An arginine rises from a strand of this target, an SRPBCC domain-containing protein from Nocardioides, with more arginines nearby and small side chains such as valine and threonine alongside. A 64-residue minibinder lays two helices across this surface. Every structure and binding effect described here comes from computation, with nothing measured.

Target: MDVTACIYSPDGALRLEPDEFLDAALLWWPDAVAVDVRRRIPRSRRVGVRIEAPGERPFQVRLSQDGTELVTDGDHVQQIWFAIWARSRVPYDAPGRLVLVTADASEAALLTPGMTPREVWAAWRGQSEEWQRFARGWLAGTLAG

Starting binder: SPEKEYKILLEILEDYQEAFKETREFFEKNGVSDEDVFETEKEFLEILKILFALIEKVEKKMNQ

Predicted structure:
């Protein structure tokens, strides 16, 4: 199982209402169903979808309570399409960064408008100059050692 | 000083990564359900976002 990944904006460019999230997710993933997200103390209403397409590993996509973060437990390929979808929820010309990060802090990618799956894969795998600059910017002390 | 703050934050990031690795090893060893794994990793991600924001803020001070 791949590590959980999230997409958020350090600049506040991403905010979705629950209905907006569900409508967009159900359109993008035809096999998706809304799920009752189990709650813990102190939890409010969370929204999510479960996607069980034939021939693919089942996975979930969830929206945070304040609508500013999207998370998934999908595999590598599922995360690429998740990233393309998530970027499309922000206007093409919106100011601000949208980033994909893995929970183990090993990978991060800057998501730009209109990325193809190949471009997401390259950025996420640290093959692009944008990824390298991003990684060096916040990992400089750790990696320089 | 911002240089000292930066060093401390990077040490905290290393501790975060080690704690995450140990948590994943625990999950695999004990057969923790996929749902519990997902919920726990989301908690890690909330911490990570805060840490990234702090690191970036200090880096900007250092680059003035």
């Amino acid at each position: 199982m791949d590590v959980t990944a999230c997409i958020y904006s350090p600049d506040g460019a991403l905010r979705l209402e629950p209905d907006e999230f569900l409508d967009a997710a159900l359109l993008w993933w035809p096999d998706a169903v809304a799920v009752d997200v189990r709650r813990r103390i102190p939890r409010s209403r969370r929204v999510g979808v479960r996607i069980e397409a034939p021939g693919e590993r089942p996975f979930q996509v969830r929206l945070s309570q304040d609508g500013t973060e999207l998370v998934t437990d999908g595999d590598h390929v599922q995360q690429i399409w998740f990233a393309i979808w998530a970027r499309s929820r922000v206007p093409y010309d919106a100011p601000g960064r949208l980033v994909l990060v893995t929970a183990d802090a090993s990978e991060a990618a800057l998501l730009t408008p209109g990325m193809t799956p190949r471009e997401v894969w390259a950025a996420w795998r640290g093959q692009s100059e944008e990824w390298q600059r991003f990684a060096r910017g916040w990992l400089a002390g750790t990696l320089a050692g | 000083s911002p240089e000292k703050e930066y060093k401390i934050l990077l040490e905290i990031l290393e501790d975060y990564q080690e704690a995450f690795k140990e948590t994943r090893e625990f999950f695999e060893k004990n057969g923790v359900s996929d749902e519990d794994v997902f919920e726990t990793e989301k908690e890690f991600l909330e911490i990570l976002k805060i840490l990234f924001a702090l690191i970036e803020k200090v880096e900007k001070k250092m680059n003035q």

Each variant makes one or more swaps in the parent, the best design up to that point.

## Y6H

Binder Y6, on helix 1, only grazes target G137 and W138. Should Y6H be a priority to make?

Prediction: No, binding falls sharply. The variant has no reliable bound pose. Such light contacts do not explain so large a loss.

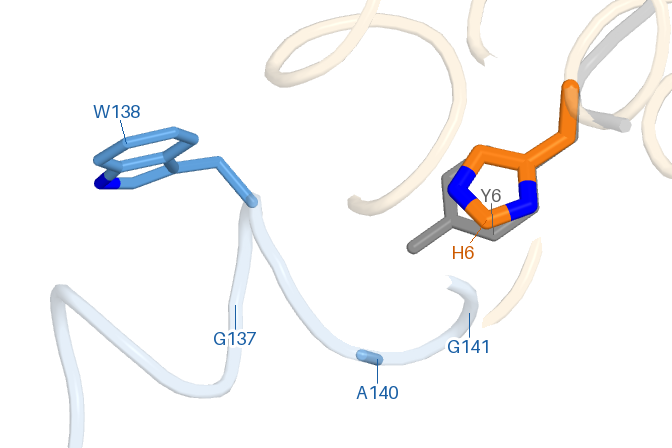
Y6H near target G137 and W138, overlaid on the parent's pose, with the old side chain gray, the new one orange and target residues blue. The close-ups each come from a single predicted structure, whose polar contacts are dashed; the text follows the consensus of the predictions, so the two can differ.

## E41L

On helix 2, binder E41 rests against target T4 and hydrogen-bonds to both its backbone and its side chain. Could E41L boost affinity?

Prediction: No, it likely cuts affinity drastically. No convincing complex emerges. Leucine's side chain cannot form hydrogen bonds, so it probably leaves the polar groups of T4 without a partner.

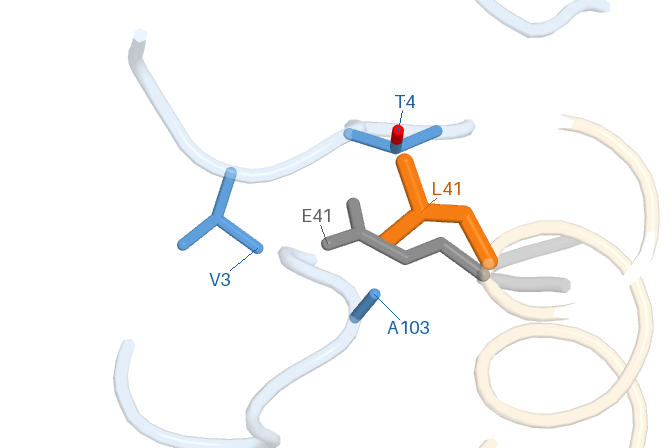
E41L beside target V3, T4 and A103, overlaid on the parent's pose.

## F38S

Binder F38, on helix 2, nestles among target T4, Q60, R62, V71, T72 and D73. Does F38S improve binding?

Prediction: No, it makes binding much worse. The binder's placement becomes uncertain. Serine is tiny and polar, and presumably cannot fill the space the ring occupied.

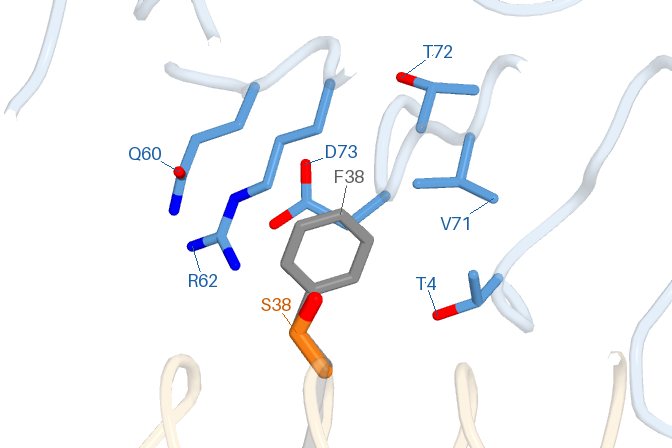
F38S among target T4, Q60, R62, V71, T72 and D73, overlaid on the parent's pose.

## F20Y

The ring of binder F20, on helix 1, lies against target V3, A103 and D104. What does F20Y do to binding?

Prediction: It severely impairs binding. There is no dependable pose. Tyrosine adds only a hydroxyl, which suggests this spot lacks either room for it or a partner to offset burying it.

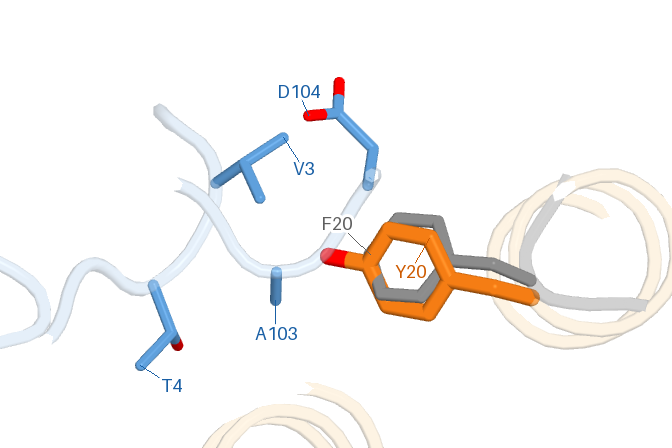
F20Y next to target V3, A103 and D104, overlaid on the parent's pose.

## E14Q/F52V

Binder E14 brushes target T142 from helix 1, while binder F52 leans on target V101 from helix 2. Would I regret ordering E14Q/F52V?

Prediction: Probably, as binding gets far worse. The variant finds no settled position. Valine may be too short to reach across from position 52, but the two swaps cannot be judged separately.

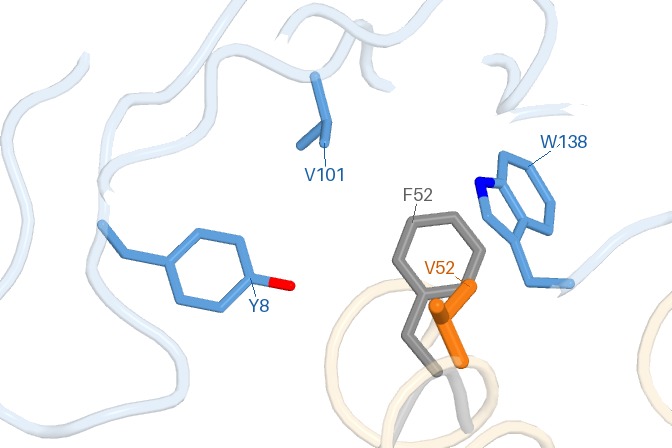
F52V near target Y8, V101 and W138, overlaid on the parent's pose.

## E41R

The parent's E41 still hydrogen-bonds to target T4 and sits against it. Does E41R deserve priority?

Prediction: No, binding drops steeply. A credible pose is missing here too. Arginine is polar, but its side chain donates hydrogen bonds where glutamate accepts them. Together with E41L, this suggests that T4 needs an acceptor opposite it.

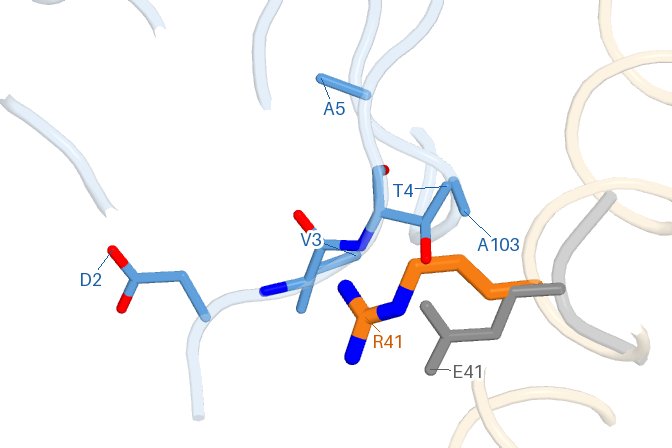
E41R beside target D2, V3 and T4, overlaid on the parent's pose.

## Q17L/L48K

Binder Q17 on helix 1 and L48 on helix 2 both touch target A105, and Q17 also hydrogen-bonds to its backbone. Could Q17L/L48K strengthen binding?

Prediction: No, it likely weakens binding greatly. The complex cannot be placed with confidence. One swap removes a hydrogen-bonding group and the other puts a charge beside a nonpolar alanine, so either could be responsible.

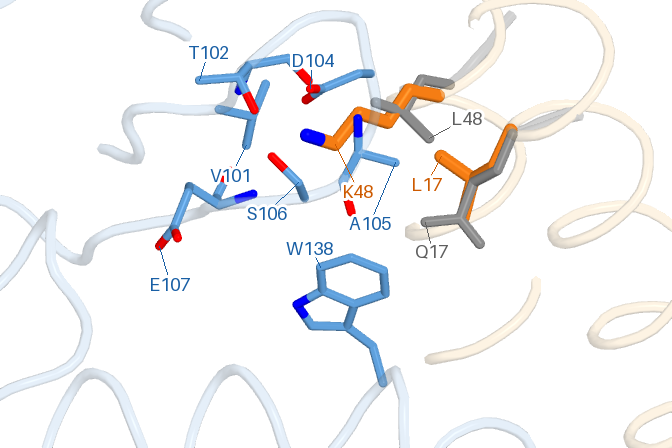
Q17L/L48K around target D104, A105 and S106, overlaid on the parent's pose.

## E14R/R24M

On helix 1, binder E14 just reaches target T142, and binder R24 hydrogen-bonds to the backbone of target M1. Does E14R/R24M improve binding?

Prediction: No, it makes binding worse. Neither new residue keeps a stable contact with the target. Losing the bond to M1 is a plausible cause, though E14R may contribute.

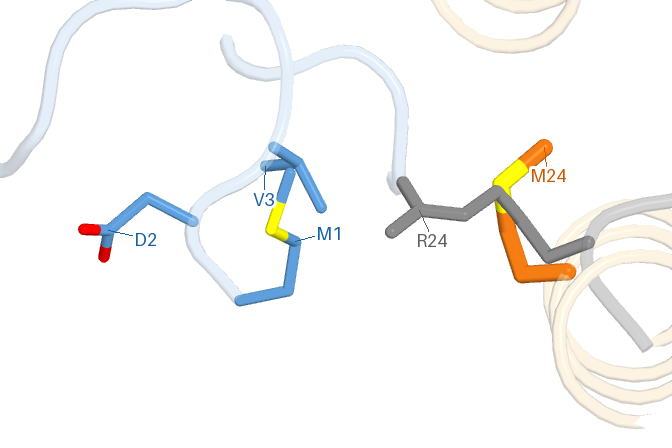
R24M near target M1, D2 and V3.

## F52L

Binder F52 rests its ring on V101, in a target strand. What does F52L do to binding?

Prediction: It enhances binding, and this variant becomes the parent. L52 lightly touches target Y8, V101 and L139. Leucine may fit this nonpolar patch more comfortably than a rigid ring, with more reach than valine, although such faint contacts leave the reason uncertain.

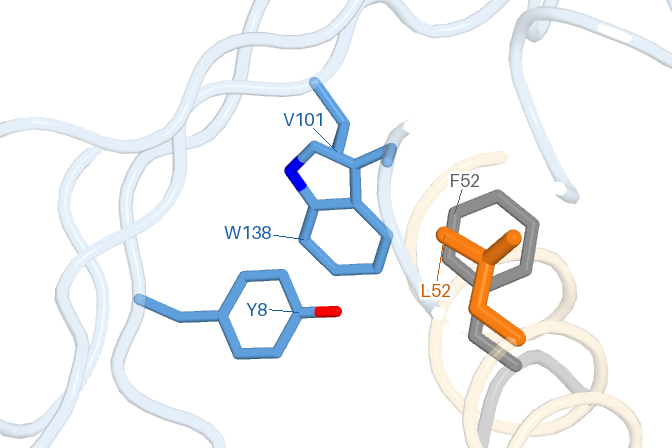
F52L among target Y8, V101 and W138.

## K7E/K49L

Binder K7, on helix 1, has no lasting target contact. Binder K49, on helix 2, lies against target Y8 and E69 and forms a salt bridge with E69. Is K7E/K49L an order I'd regret?

Prediction: No, it improves binding, and both swaps join F52L in the parent. E7 makes no lasting contact either, while L49 still meets Y8 and E69 without the salt bridge. Elsewhere, binder L10 settles against target R136, binder D34 pairs with target R57, and binder E46 no longer sits near the like-charged target E69. Nonpolar packing may matter more than charge at position 49, but neither swap is tested alone.

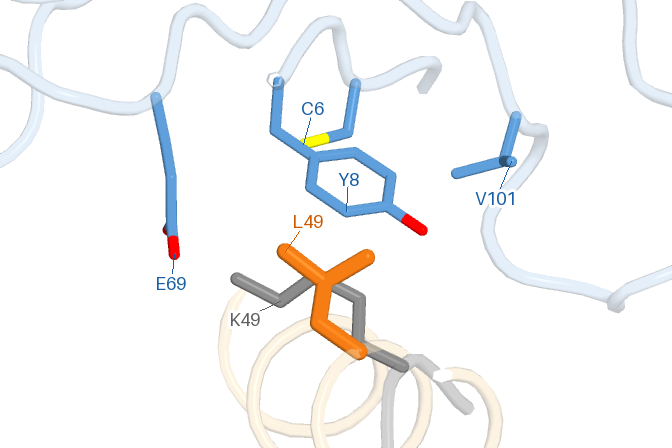
K49L beside target C6, Y8, E69 and V101.

## Y16V

Binder Y16, on helix 1, hydrogen-bonds to the backbone of target A103 and presses on A105. Should Y16V go near the top of the list?

Prediction: No, binding falls a long way. V16 has no consistent contact with the target. Valine lacks both the length and the hydroxyl of tyrosine, which probably leaves this target loop out of reach.

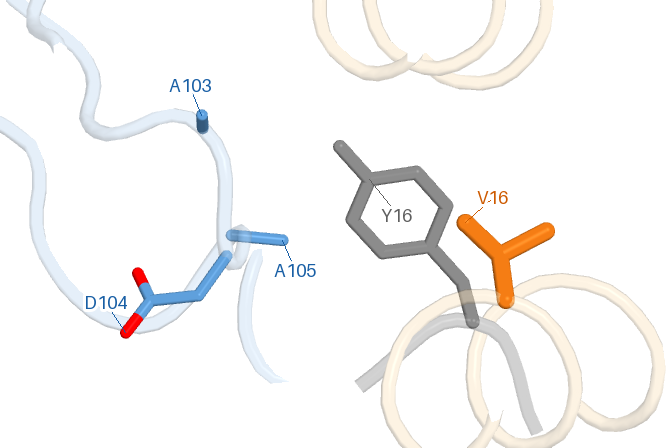
Y16V facing target A103, D104 and A105.

## Y16I/E59D

Binder Y16 engages target A103 and A105, while binder E59, late in helix 2, skims target L139. Could Y16I/E59D raise affinity?

Prediction: No, it likely lowers affinity substantially. I16 loses steady contact, and D59 only brushes target A144. New packing of binder L49 on target C6 and binder L52 on target Y8 does not compensate. The resemblance to Y16V points to the missing tyrosine, though E59D may share the blame.

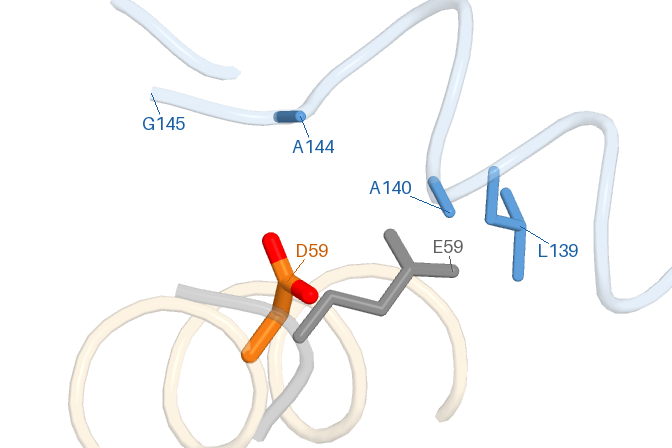
E59D near target L139, A140 and A144.

## E39Q/E46W

On helix 2, binder E39 forms a salt bridge with target R62, and binder E46 has no regular partner on the target. Does E39Q/E46W improve binding?

Prediction: No, it makes binding far worse. No trustworthy pose remains. Neutralizing E39 gives up a charge pair, and tryptophan adds considerable bulk. Either or both could be the cause.

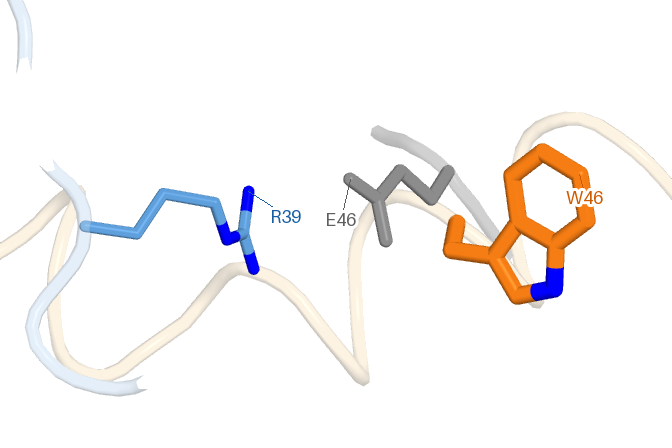
E46W near target R39, overlaid on the parent's pose.

## L45Q

Binder L45, in the middle of helix 2, fits against target T4, C6 and A103. What does L45Q do to binding?

Prediction: It badly impairs binding. The variant lacks a well-defined placement. Glutamine is close to leucine in size, so the likely problem is burying a polar amide among small, largely nonpolar side chains.

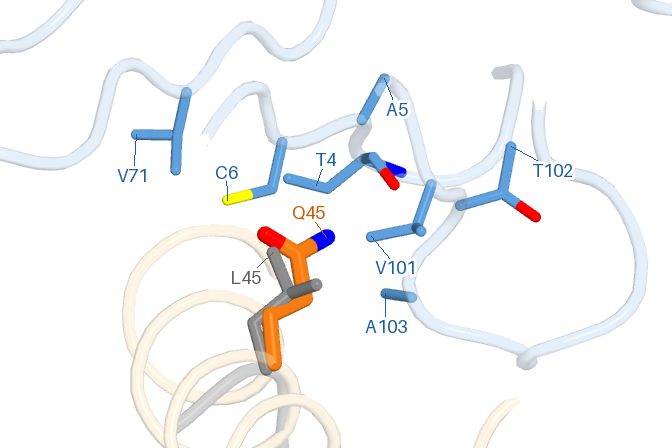
L45Q among target T4, C6 and A103, overlaid on the parent's pose.

## L52M

In the current parent, binder L52 sits against target L139. Would I regret ordering L52M?

Prediction: Probably, since binding gets much worse. No clear pose is found. Methionine is also nonpolar, but longer, unbranched and more flexible. Alongside the phenylalanine and valine results, this hints that shape matters here, though the contacts do not explain the size of the drop.

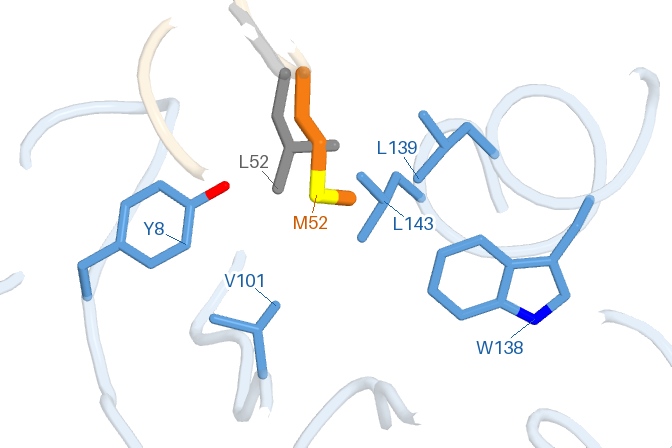
L52M near target Y8, V101 and L139, overlaid on the parent's pose.

## K42I

Binder K42, on helix 2, touches target V71 and lies close to the positive charge of target R62. Should K42I be a priority?

Prediction: Yes, binding rises, and the swap is carried into the parent. I42 packs against target R46, R62 and V71. Isoleucine probably relieves charge repulsion while offering a nonpolar surface to the valine and the arginines' carbon chains. Elsewhere, binder R24 gains contact with target V3 and binder L52 with target Y8, while binder Y6 loses a hydrogen bond it had formed to the backbone of target R136.

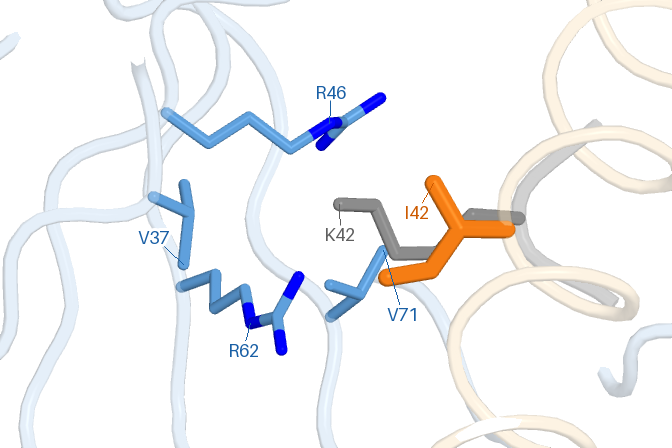
K42I beside target R46, R62 and V71.

## E18Q/E59M

Binder E18, on helix 1, holds no steady target contact, and binder E59 now grazes target A140. Could E18Q/E59M boost affinity?

Prediction: No, binding likely stays about level, so the parent is kept. Q18 remains without a partner, and M59 rests on A140. That contact at the edge of the interface seems to add little, unless the two swaps offset each other.

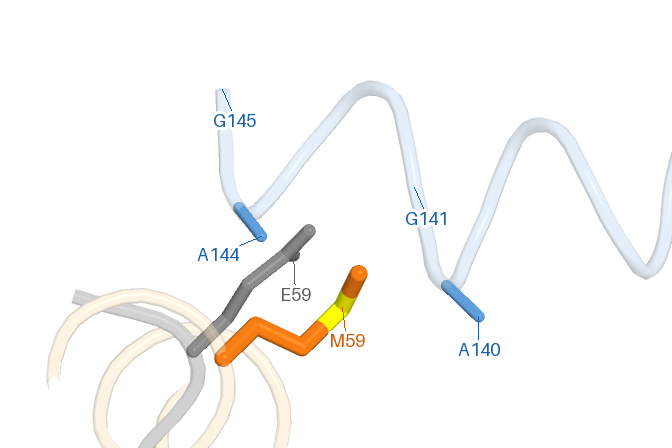
E59M near target A140, G141 and A144.

## What this target wants

The best design is K7E/K42I/K49L/F52L. It is predicted to bind far better than the starting binder, with a confidently modelled interface.

Final binder: SPEKEYEILLEILEDYQEAFKETREFFEKNGVSDEDVFETEIEFLEILLILLALIEKVEKKMNQ

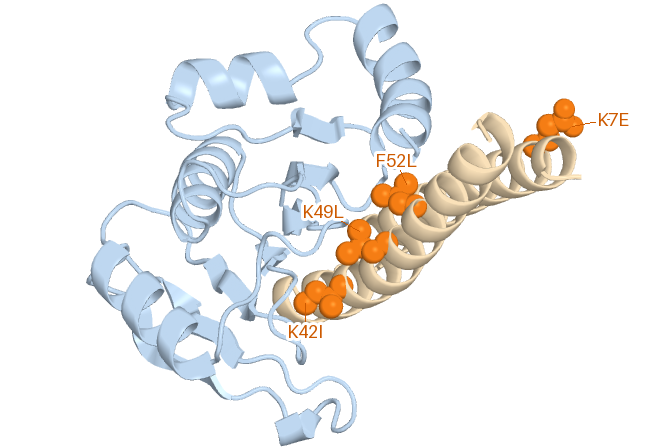
The final complex, with the target pale blue, the binder pale orange and side chains that differ from the start shown as orange spheres.

The predictions favor a nonpolar stripe along binder helix 2. F38 supplies a large ring beside target R62 and V71, I42 meets those same residues without a competing charge, and L45 covers target T4, C6 and A103. L49 and L52 continue the stripe over target Y8, with leucine the best residue tried at 52. On helix 1, the preference is for plain phenylalanine at 20 and tyrosine at 6.

Around that packing, the models favor polar groups that match the target's backbone: binder Y16 for target A103 and binder E41 for target T4. Binder Q17, R24 and L48 also look worth keeping, though they are changed only in pairs. Acidic binder residues D34, E35, E39, E46 and E56 form modelled salt bridges with the target's arginines, but none is tested alone.

The predictions argue against shrinking F38 or Y16, adding polarity at 20 or 45, giving up the hydrogen-bond acceptor at 41, or placing a positive charge at 42 beside target R62. Even mild-looking swaps such as F20Y and L52M carry a large predicted cost, so this site appears to need the right shape as well as the right chemistry.